The starting design is a 94-residue minibinder that lays its second and third helices against an Hpt domain-containing protein from Pseudorhodobacter. Every structure and change in binding described here is a computational prediction, not an observation.

Target: MKPKICTLKPLQNYKMLNFLAQIRMTGKAWVNNVRVAMIDWGRVRELRDEIGTEDFAEVVQLFLEETDEVAEKIRSAMPERDIESALHFLKGSALNLGFRELASMCQVGEKSAAMGQFETIDLNQVIAIYEKSKSAFDIGQKAESAA

Starting design: DARRVMRALLREALELVEELENVSERRKRFLTRVLRRMASPDAEDRRRAFKAAIFLTEIILMQSRDPRDEELIEAILFLVEAHQELQEEEDDDD

This is the structural model for those sequences.
């Protein structure tokens, strides 16, 4: 089994948390590629509580629309001169809405772009993580609304 | 008085939002709407608007790569916080 660097801090339930702690799914040893919530739901709930559900919904809509636009530019063969700015933008949105894995990946890519090391940046993976995060976010939001 | 200063602070912040060059129109409209709600007669609405204004301003600052806009955004943040300090003083007099 080959380790992959794509770990989330899964917080779905106590049973899953204990399982992950037992395996020591950290970045220093190796990690399984687990599609678990890539979202800091504590941050999401805190933000929603602070600004109210109406403003929060508008923030989420704005974030997703703007991030979708950047993702489409990346899919359309983004020129190297724009990569640092695109990753910087994605990182900011991700950090503030709790998209933790996306934020970490954008941070690494942004630093590489700043050093001119564009060959080390996997933009397809950035898009893939964004799409997975967006799906996880949508599912989790619906679950909290039903509760 | 405090109310007159508070209105002047928000008016200045609204003017600075319009001066931002590398911030999307959607963000400017949202921030403008939120800033105006900081003067709402409803105390709960004012509190939520303040939190939203801080959140939006901090995101815009974090994502900015234009030093001129960054100075304007920092000024907006200062004006929003100053308004909130005066608002909290007015609320304590109740």
């Amino acid at each position: 089994m080959k380790p992959k660097i794509c770990t989330l801090k899964p917080l779905q339930n106590y049973k899953m948390l204990n399982f992950l702690a037992q395996i020591r799914m950290t970045g220093k040893a190796w990690v399984n590629n687990v599609r678990v919530a890539m979202i800091d739901w504590g941050r999401v709930r805190e933000l929603r509580d602070e600004i109210g559900t109406e403003d929060f919904a508008e923030v989420v809509q704005l974030f997703l629309e703007e991030t979708d636009e950047v993702a489409e530019k990346i899919r359309s063969a983004m020129p190297e001169r724009d990569i640092e700015s695109a990753l910087h933008f994605l990182k900011g949105s991700a950090l503030n809405l709790g998209f933790r894995e996306l934020a970490s990946m954008c941070q690494v890519g942004e630093k590489s772009a700043a050093m001119g090391q564009f060959e080390t940046i996997d933009l397809n993976q950035v898009i893939a993580i964004y799409e997975k995060s967006k799906s996880a976010f949508d599912i989790g939001q619906k679950a909290e609304s039903a509760a | 008085d405090a109310r007159r200063v508070m209105r002047a602070l928000l008016r200045e912040a609204l003017e600075l939002v319009e001066e931002l060059e590398n911030v999307s129109e959607r963000r400017k409209r949202f921030l403008t709407r939120v800033l105006r709600r900081m003067a709402s007669p409803d105390a709960e609405d004012r509190r939520r608007a303040f939190k939203a204004a801080i959140f939006l301003t901090e995101i815009i600052l974090m994502q900015s790569r234009d030093p001129r806009d960054e100075e304007l955004i920092e000024a907006i943040l200062f004006l929003v916080e100053a308004h909130q300090e005066l608002q909290e003083e007015e609320d304590d007099d109740d």

On the binder's second helix, Arg26, Arg27, Arg33 and Arg37 form salt bridges with an acidic stretch of the target, and Phe30 rests against it. The third helix contributes Phe55, Ile59, Met62 and Gln63, and the following loop adds Arg65. Residues belong to the binder unless marked as the target's. Each mutant is built on and compared with the running best, initially this design.

Q: What happens with leucine in place of Phe30, valine in place of Arg33 and isoleucine in place of Phe55?

A: Predicted affinity decreases sharply. Originally, Phe30 and Phe55 both lie against target Val59, and Arg33 pairs with target Glu58. The mutant cannot be placed reliably, but smaller aliphatic side chains may leave gaps where the rings sit, and valine cannot form a salt bridge.

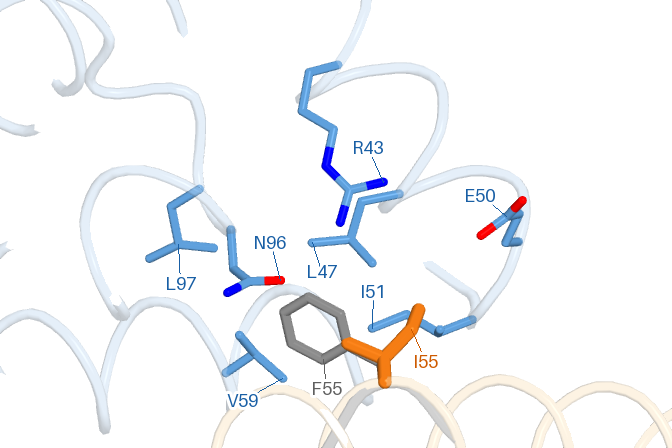
Isoleucine in place of Phe55, overlaid on the earlier pose near target Leu47, Val59 and Asn96, with the old side chain gray, the new orange and target residues blue. The close-ups each come from a single predicted structure, whose polar contacts are dashed; the text goes by what most predictions agree on, which may be fewer bonds.

Q: What about tyrosine in place of Ser24, serine in place of Arg48 and threonine in place of Arg65?

A: This is a far poorer predicted binder, with no dependable pose. It gives up the serine that hydrogen-bonds to target Glu66, the long chain resting on target Ile51, and the charge that pairs with target Glu84 and Glu110. Their separate costs are unknown.

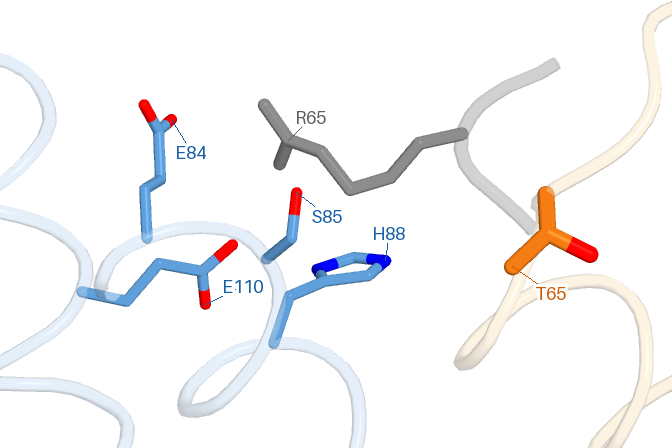
Threonine in place of Arg65, overlaid near target Glu84, His88 and Glu110.

Q: Suppose we put lysine in place of Leu56, glutamine in place of Met62 and methionine in place of Arg65?

A: Predicted affinity is about unchanged, so the starting design stays. Gln62 trades packing for a hydrogen bond to target Asn96, and Lys56 only grazes target Leu62. Met65 loses the salt bridges but still lies against target Ser85 and His88, suggesting that a long side chain can serve here without a charge.

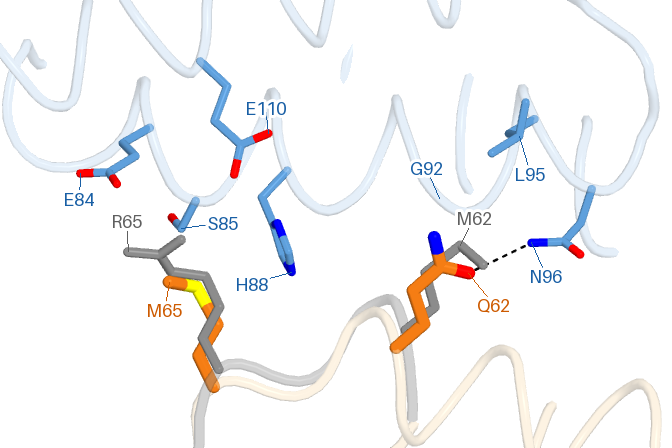
Glutamine in place of Met62 and methionine in place of Arg65, with target Ser85, His88 and Asn96.

Q: How does the design fare with arginine in place of Phe30, threonine in place of Ile59 and isoleucine in place of Gln63?

A: The combination is computed to be strongly unfavorable, and its placement is uncertain. Gln63 hydrogen-bonds to target Ser93 and the backbone of target Phe89, which isoleucine's side chain cannot do. The other substitutions bring polar groups to positions that pack against the target, possibly adding to the cost.

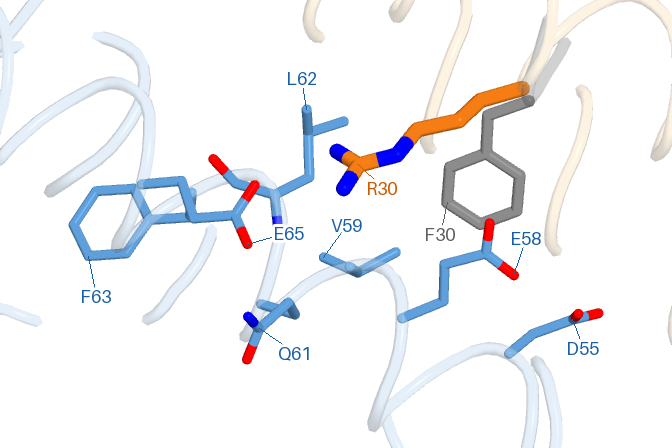
Arginine in place of Phe30, overlaid near target Glu58, Val59 and Leu62.

Q: And tyrosine in place of Arg33, with asparagine in place of Arg65?

A: This pair is expected to reduce affinity. Both positions lose their salt bridges, and the short Asn65 scarcely reaches target Ser85 and His88, where methionine keeps contact. The binder shifts, pairing Arg26 with target Glu58 and bringing Phe55 against target Phe63, apparently without making up the loss.

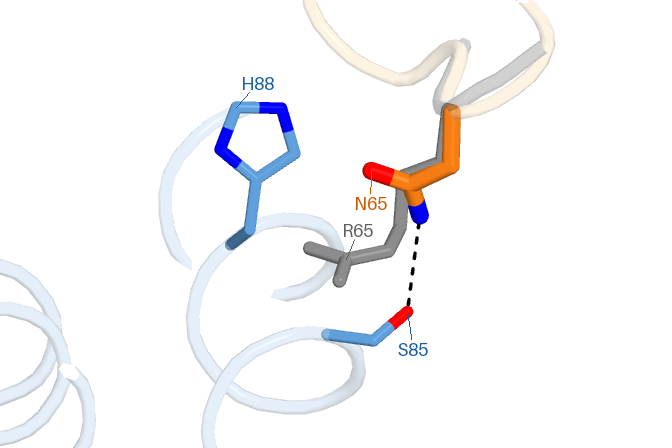
Asparagine in place of Arg65, beside target Ser85 and His88.

Q: What follows from alanine in place of Arg37 and glutamate in place of both Arg48 and Gln63?

A: Predicted affinity decreases greatly, and no trustworthy pose emerges. Alanine cannot keep the salt bridge to target Asp55. Each substitution also makes the binder more negative, which probably suits this acidic surface badly.

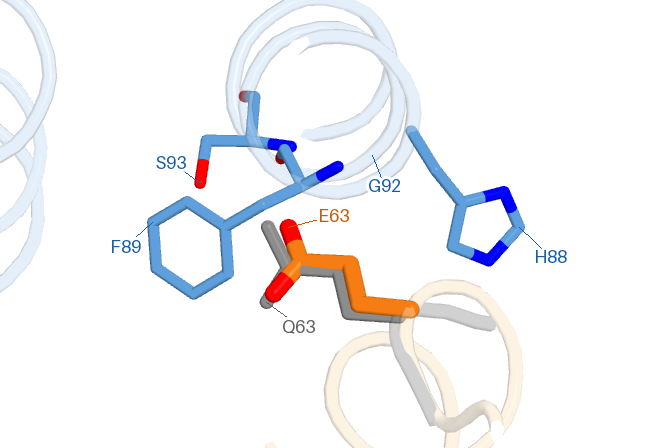
Glutamate in place of Gln63, overlaid near target Phe89, Gly92 and Ser93.

Q: What of alanine in place of Phe30, histidine in place of Arg47 and asparagine in place of Met62?

A: The mutant is a much poorer predicted binder, and its contacts cannot be assigned. Arg47 has no stable contact to lose, so the likelier causes are removing the ring from target Glu58 and Val59 and shortening the side chain against target Gly92 and Asn96.

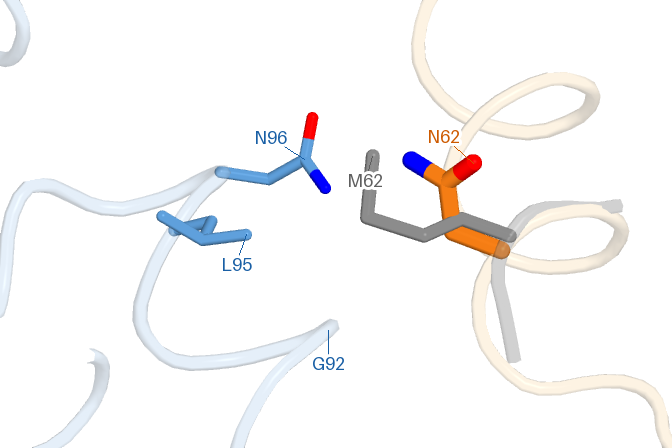
Asparagine in place of Met62, overlaid near target Gly92, Leu95 and Asn96.

Q: How do histidine in place of Phe30 and tyrosine in place of Gln63 compare?

A: They are expected to reduce affinity severely, leaving the pose unresolved. Histidine keeps a ring, but a smaller and more polar one. Tyrosine may be too bulky for the spot where glutamine fits against target Phe89 and Gly92.

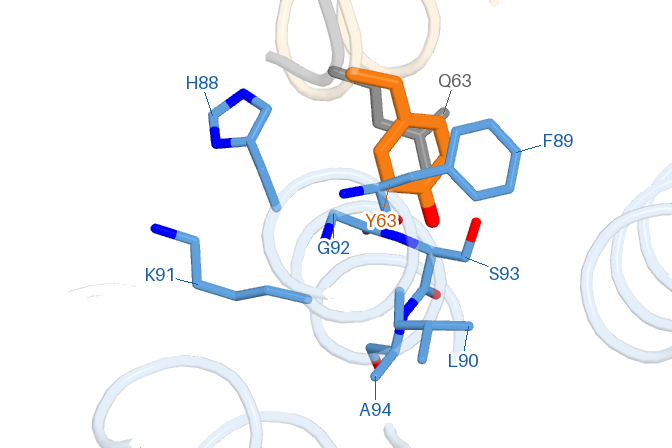
Tyrosine in place of Gln63, overlaid near target Phe89, Gly92 and Ser93.

Q: What if we put tyrosine in place of both Phe55 and Ser64, and methionine in place of Arg65?

A: This set is computed to be highly unfavorable, with no reliable placement. Met65 is tolerated in an earlier mutant, so suspicion falls on the tyrosines. One may bury a hydroxyl near target Leu47 and Val59, while the other adds bulk where serine just brushes target His88.

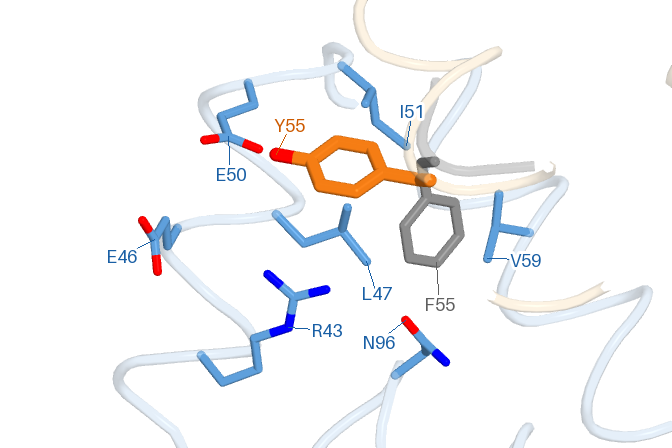
Tyrosine in place of Phe55, overlaid near target Leu47, Val59 and Asn96.

Q: What comes of glutamine in place of Arg37 and glutamate in place of Lys51?

A: Predicted affinity decreases, and the starting design remains the running best. Gln37 loses the salt bridge to target Asp55. Glu51 still lies against target Glu50 and Ile51, but now sets one negative charge beside another, a likely source of repulsion.

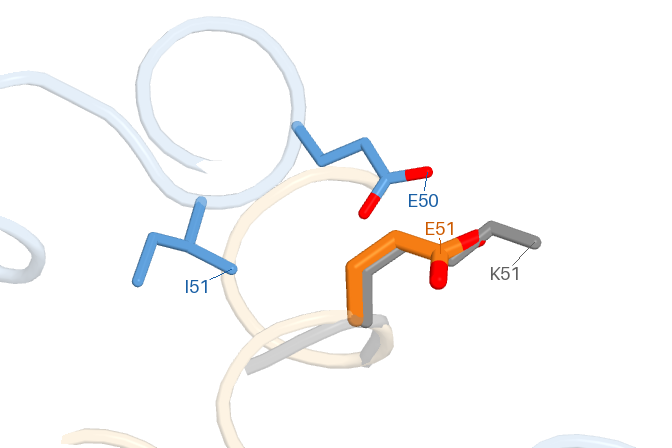
Glutamate in place of Lys51, beside target Glu50 and Ile51.

Q: How about lysine in place of Arg27, glutamine in place of Met62 and phenylalanine in place of Gln63?

A: The result is a poorer predicted binder. Lys27 keeps the salt bridge to target Glu66, and Gln62 hydrogen-bonds to target Asn96. The new ring meets the target's Phe63, Glu66 and Phe89 but forfeits Gln63's hydrogen bonds. The binder shifts, parting Ile59 from target Asn96 and Arg65 from target Glu84 and Ser85, so the added packing seems insufficient compensation.

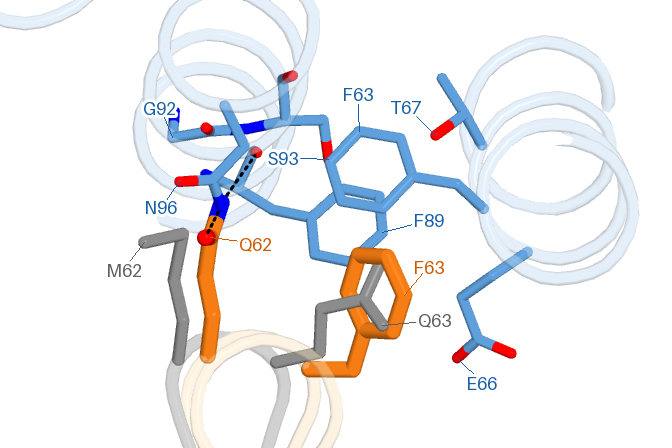
Phenylalanine in place of Gln63 and glutamine in place of Met62, with target Phe63, Phe89 and Asn96.

Q: What happens with lysine in place of Glu58, phenylalanine in place of Glu81 and aspartate in place of Glu85?

A: Predicted affinity increases, and this becomes the running best. None of these glutamates holds a steady contact. In a shifted pose, Lys58 lies along target Phe19 and Ile23 and hydrogen-bonds to target Asn96, despite the like charge of target Arg43 nearby. On the fourth helix, Phe81 meets target Met16 and Phe19, while Asp85 finds no lasting partner. Covering this hydrophobic patch plausibly explains the gain.

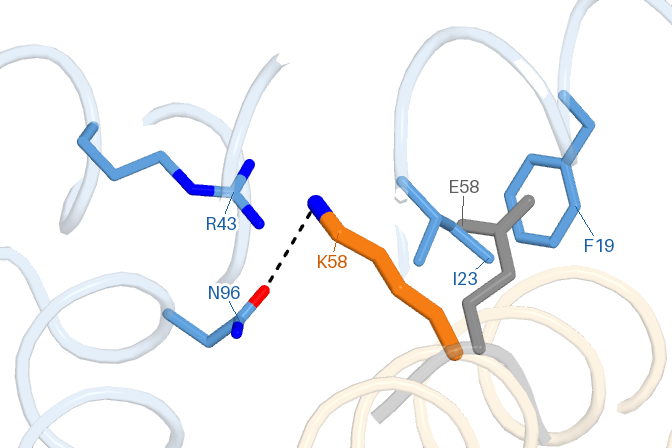
Lysine in place of Glu58, among target Phe19, Ile23, Arg43 and Asn96.

Q: What do histidine in place of Arg48 and asparagine in place of Ala82 do?

A: They are expected to enhance affinity, and both are carried forward. His48 keeps the contact with target Ile51 and extends it to target Gly52. Asn82 hydrogen-bonds to target Asn13, where alanine has no steady contact, and Ala52 settles against target Asp55. Either substitution could be responsible.

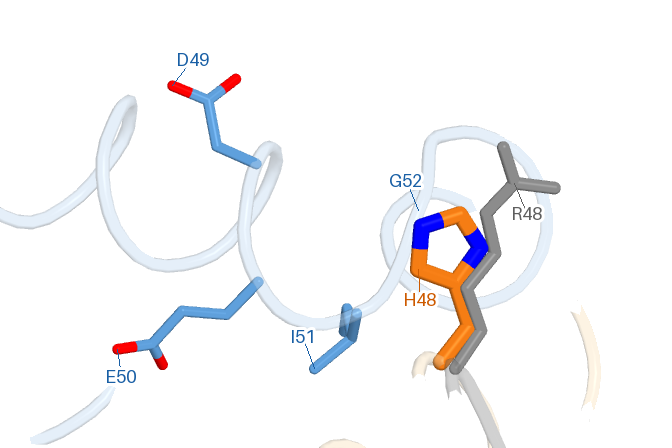
Histidine in place of Arg48, beside target Ile51 and Gly52.

Q: And glutamine in place of Glu74, isoleucine in place of Leu77 and histidine in place of Asn82?

A: Predicted affinity holds about level, so the running best stays. Ile77 covers target Met16 and Phe19 as leucine does, and position 74 remains peripheral. Positions 82 and 85 lose their hydrogen bonds to target Asn13, which suggests those bonds contribute little.

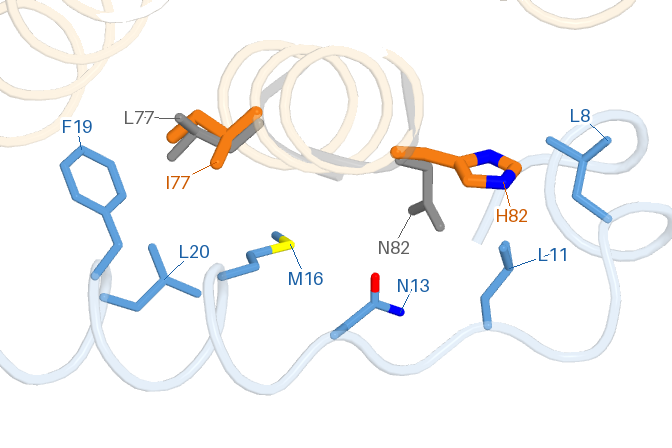
Isoleucine in place of Leu77 and histidine in place of Asn82, with target Asn13, Met16 and Phe19.

Q: Suppose we put aspartate in place of Glu15, histidine in place of Arg33 and glutamine in place of Ile54?

A: The change is computed to be unfavorable and is not kept. Asp15 and His33, perhaps too short, lose salt bridges to target Lys4 and Glu58 respectively. Gln54 offers target Phe19 a polar neighbor, and Lys58 slips off that ring. New contacts from Leu9 and Glu12 near the target's N-terminus apparently do not offset these and other losses.

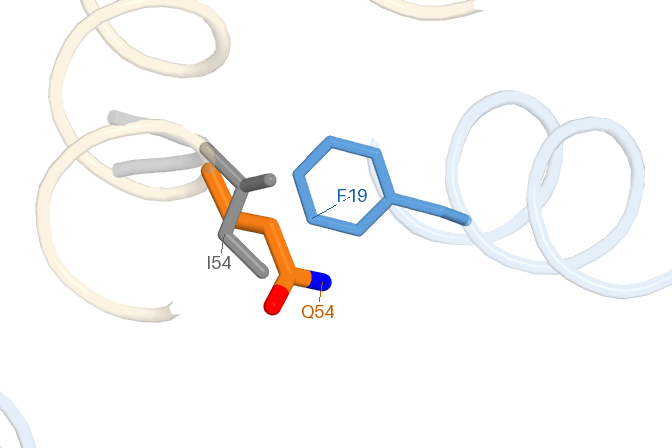
Glutamine in place of Ile54, beside target Phe19.

Q: What about arginine in place of Ala8, leucine in place of Ile54 and methionine in place of Leu56?

A: This is a better predicted binder and becomes the running best. Leu54 rests on target Phe19 as isoleucine does, Met56 only skims target Leu62, and Arg8 has no stable contact. Arg65 regains its salt bridge to target Glu110, while Asn82 lets go of target Asn13. These contacts do not clearly explain the gain.

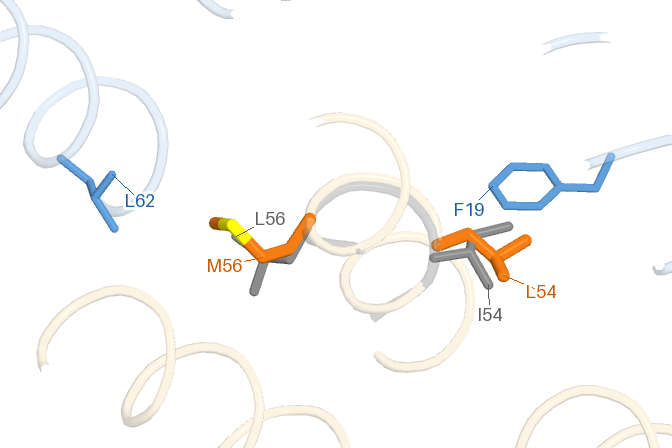
Leucine in place of Ile54 and methionine in place of Leu56, with target Phe19 and Leu62.

That mutant is the best overall, a far better predicted binder than the start, with a confidently modelled interface. It carries Arg8, His48, Leu54, Met56, Lys58, Phe81, Asn82 and Asp85.

Final design: DARRVMRRLLREALELVEELENVSERRKRFLTRVLRRMASPDAEDRRHAFKAALFMTKIILMQSRDPRDEELIEAILFLVFNHQDLQEEEDDDD

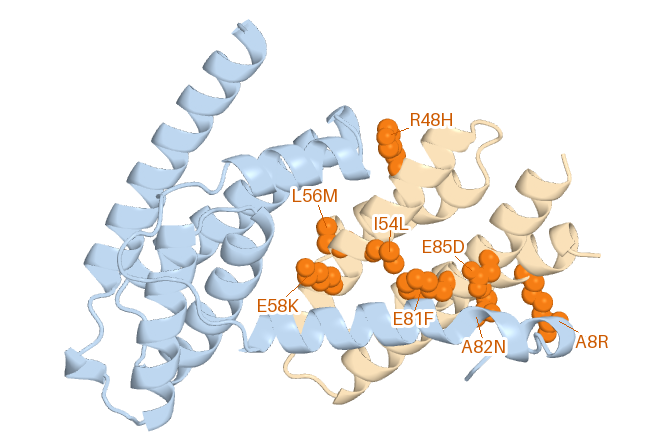
The final complex, with the target pale blue, the binder pale orange and side chains that differ from the start as orange spheres.

What, then, does this target want? Since the substitutions come in groups, the lessons for single positions are inferences. The predictions favor phenylalanine at binder positions 30 and 55, around target Val59, and glutamine at 63 for its hydrogen bonds to target Phe89 and Ser93. They also favor keeping Arg33 and Arg37 opposite target Glu58 and Asp55. Every mutant that alters one of these positions is a poorer predicted binder.

Beyond that core, the predictions favor covering target Met16, Phe19 and Ile23 with hydrophobic side chains at binder positions 54, 77 and 81 and a lysine at 58, whose tip can hydrogen-bond to target Asn96. Binder positions 62 and 65 appear more forgiving, provided their side chains stay long. The changes to avoid, on these predictions, are shrinking the central rings or making them more polar, trading Gln63's hydrogen bonds for bulk, and setting negative charge against the target's acidic face.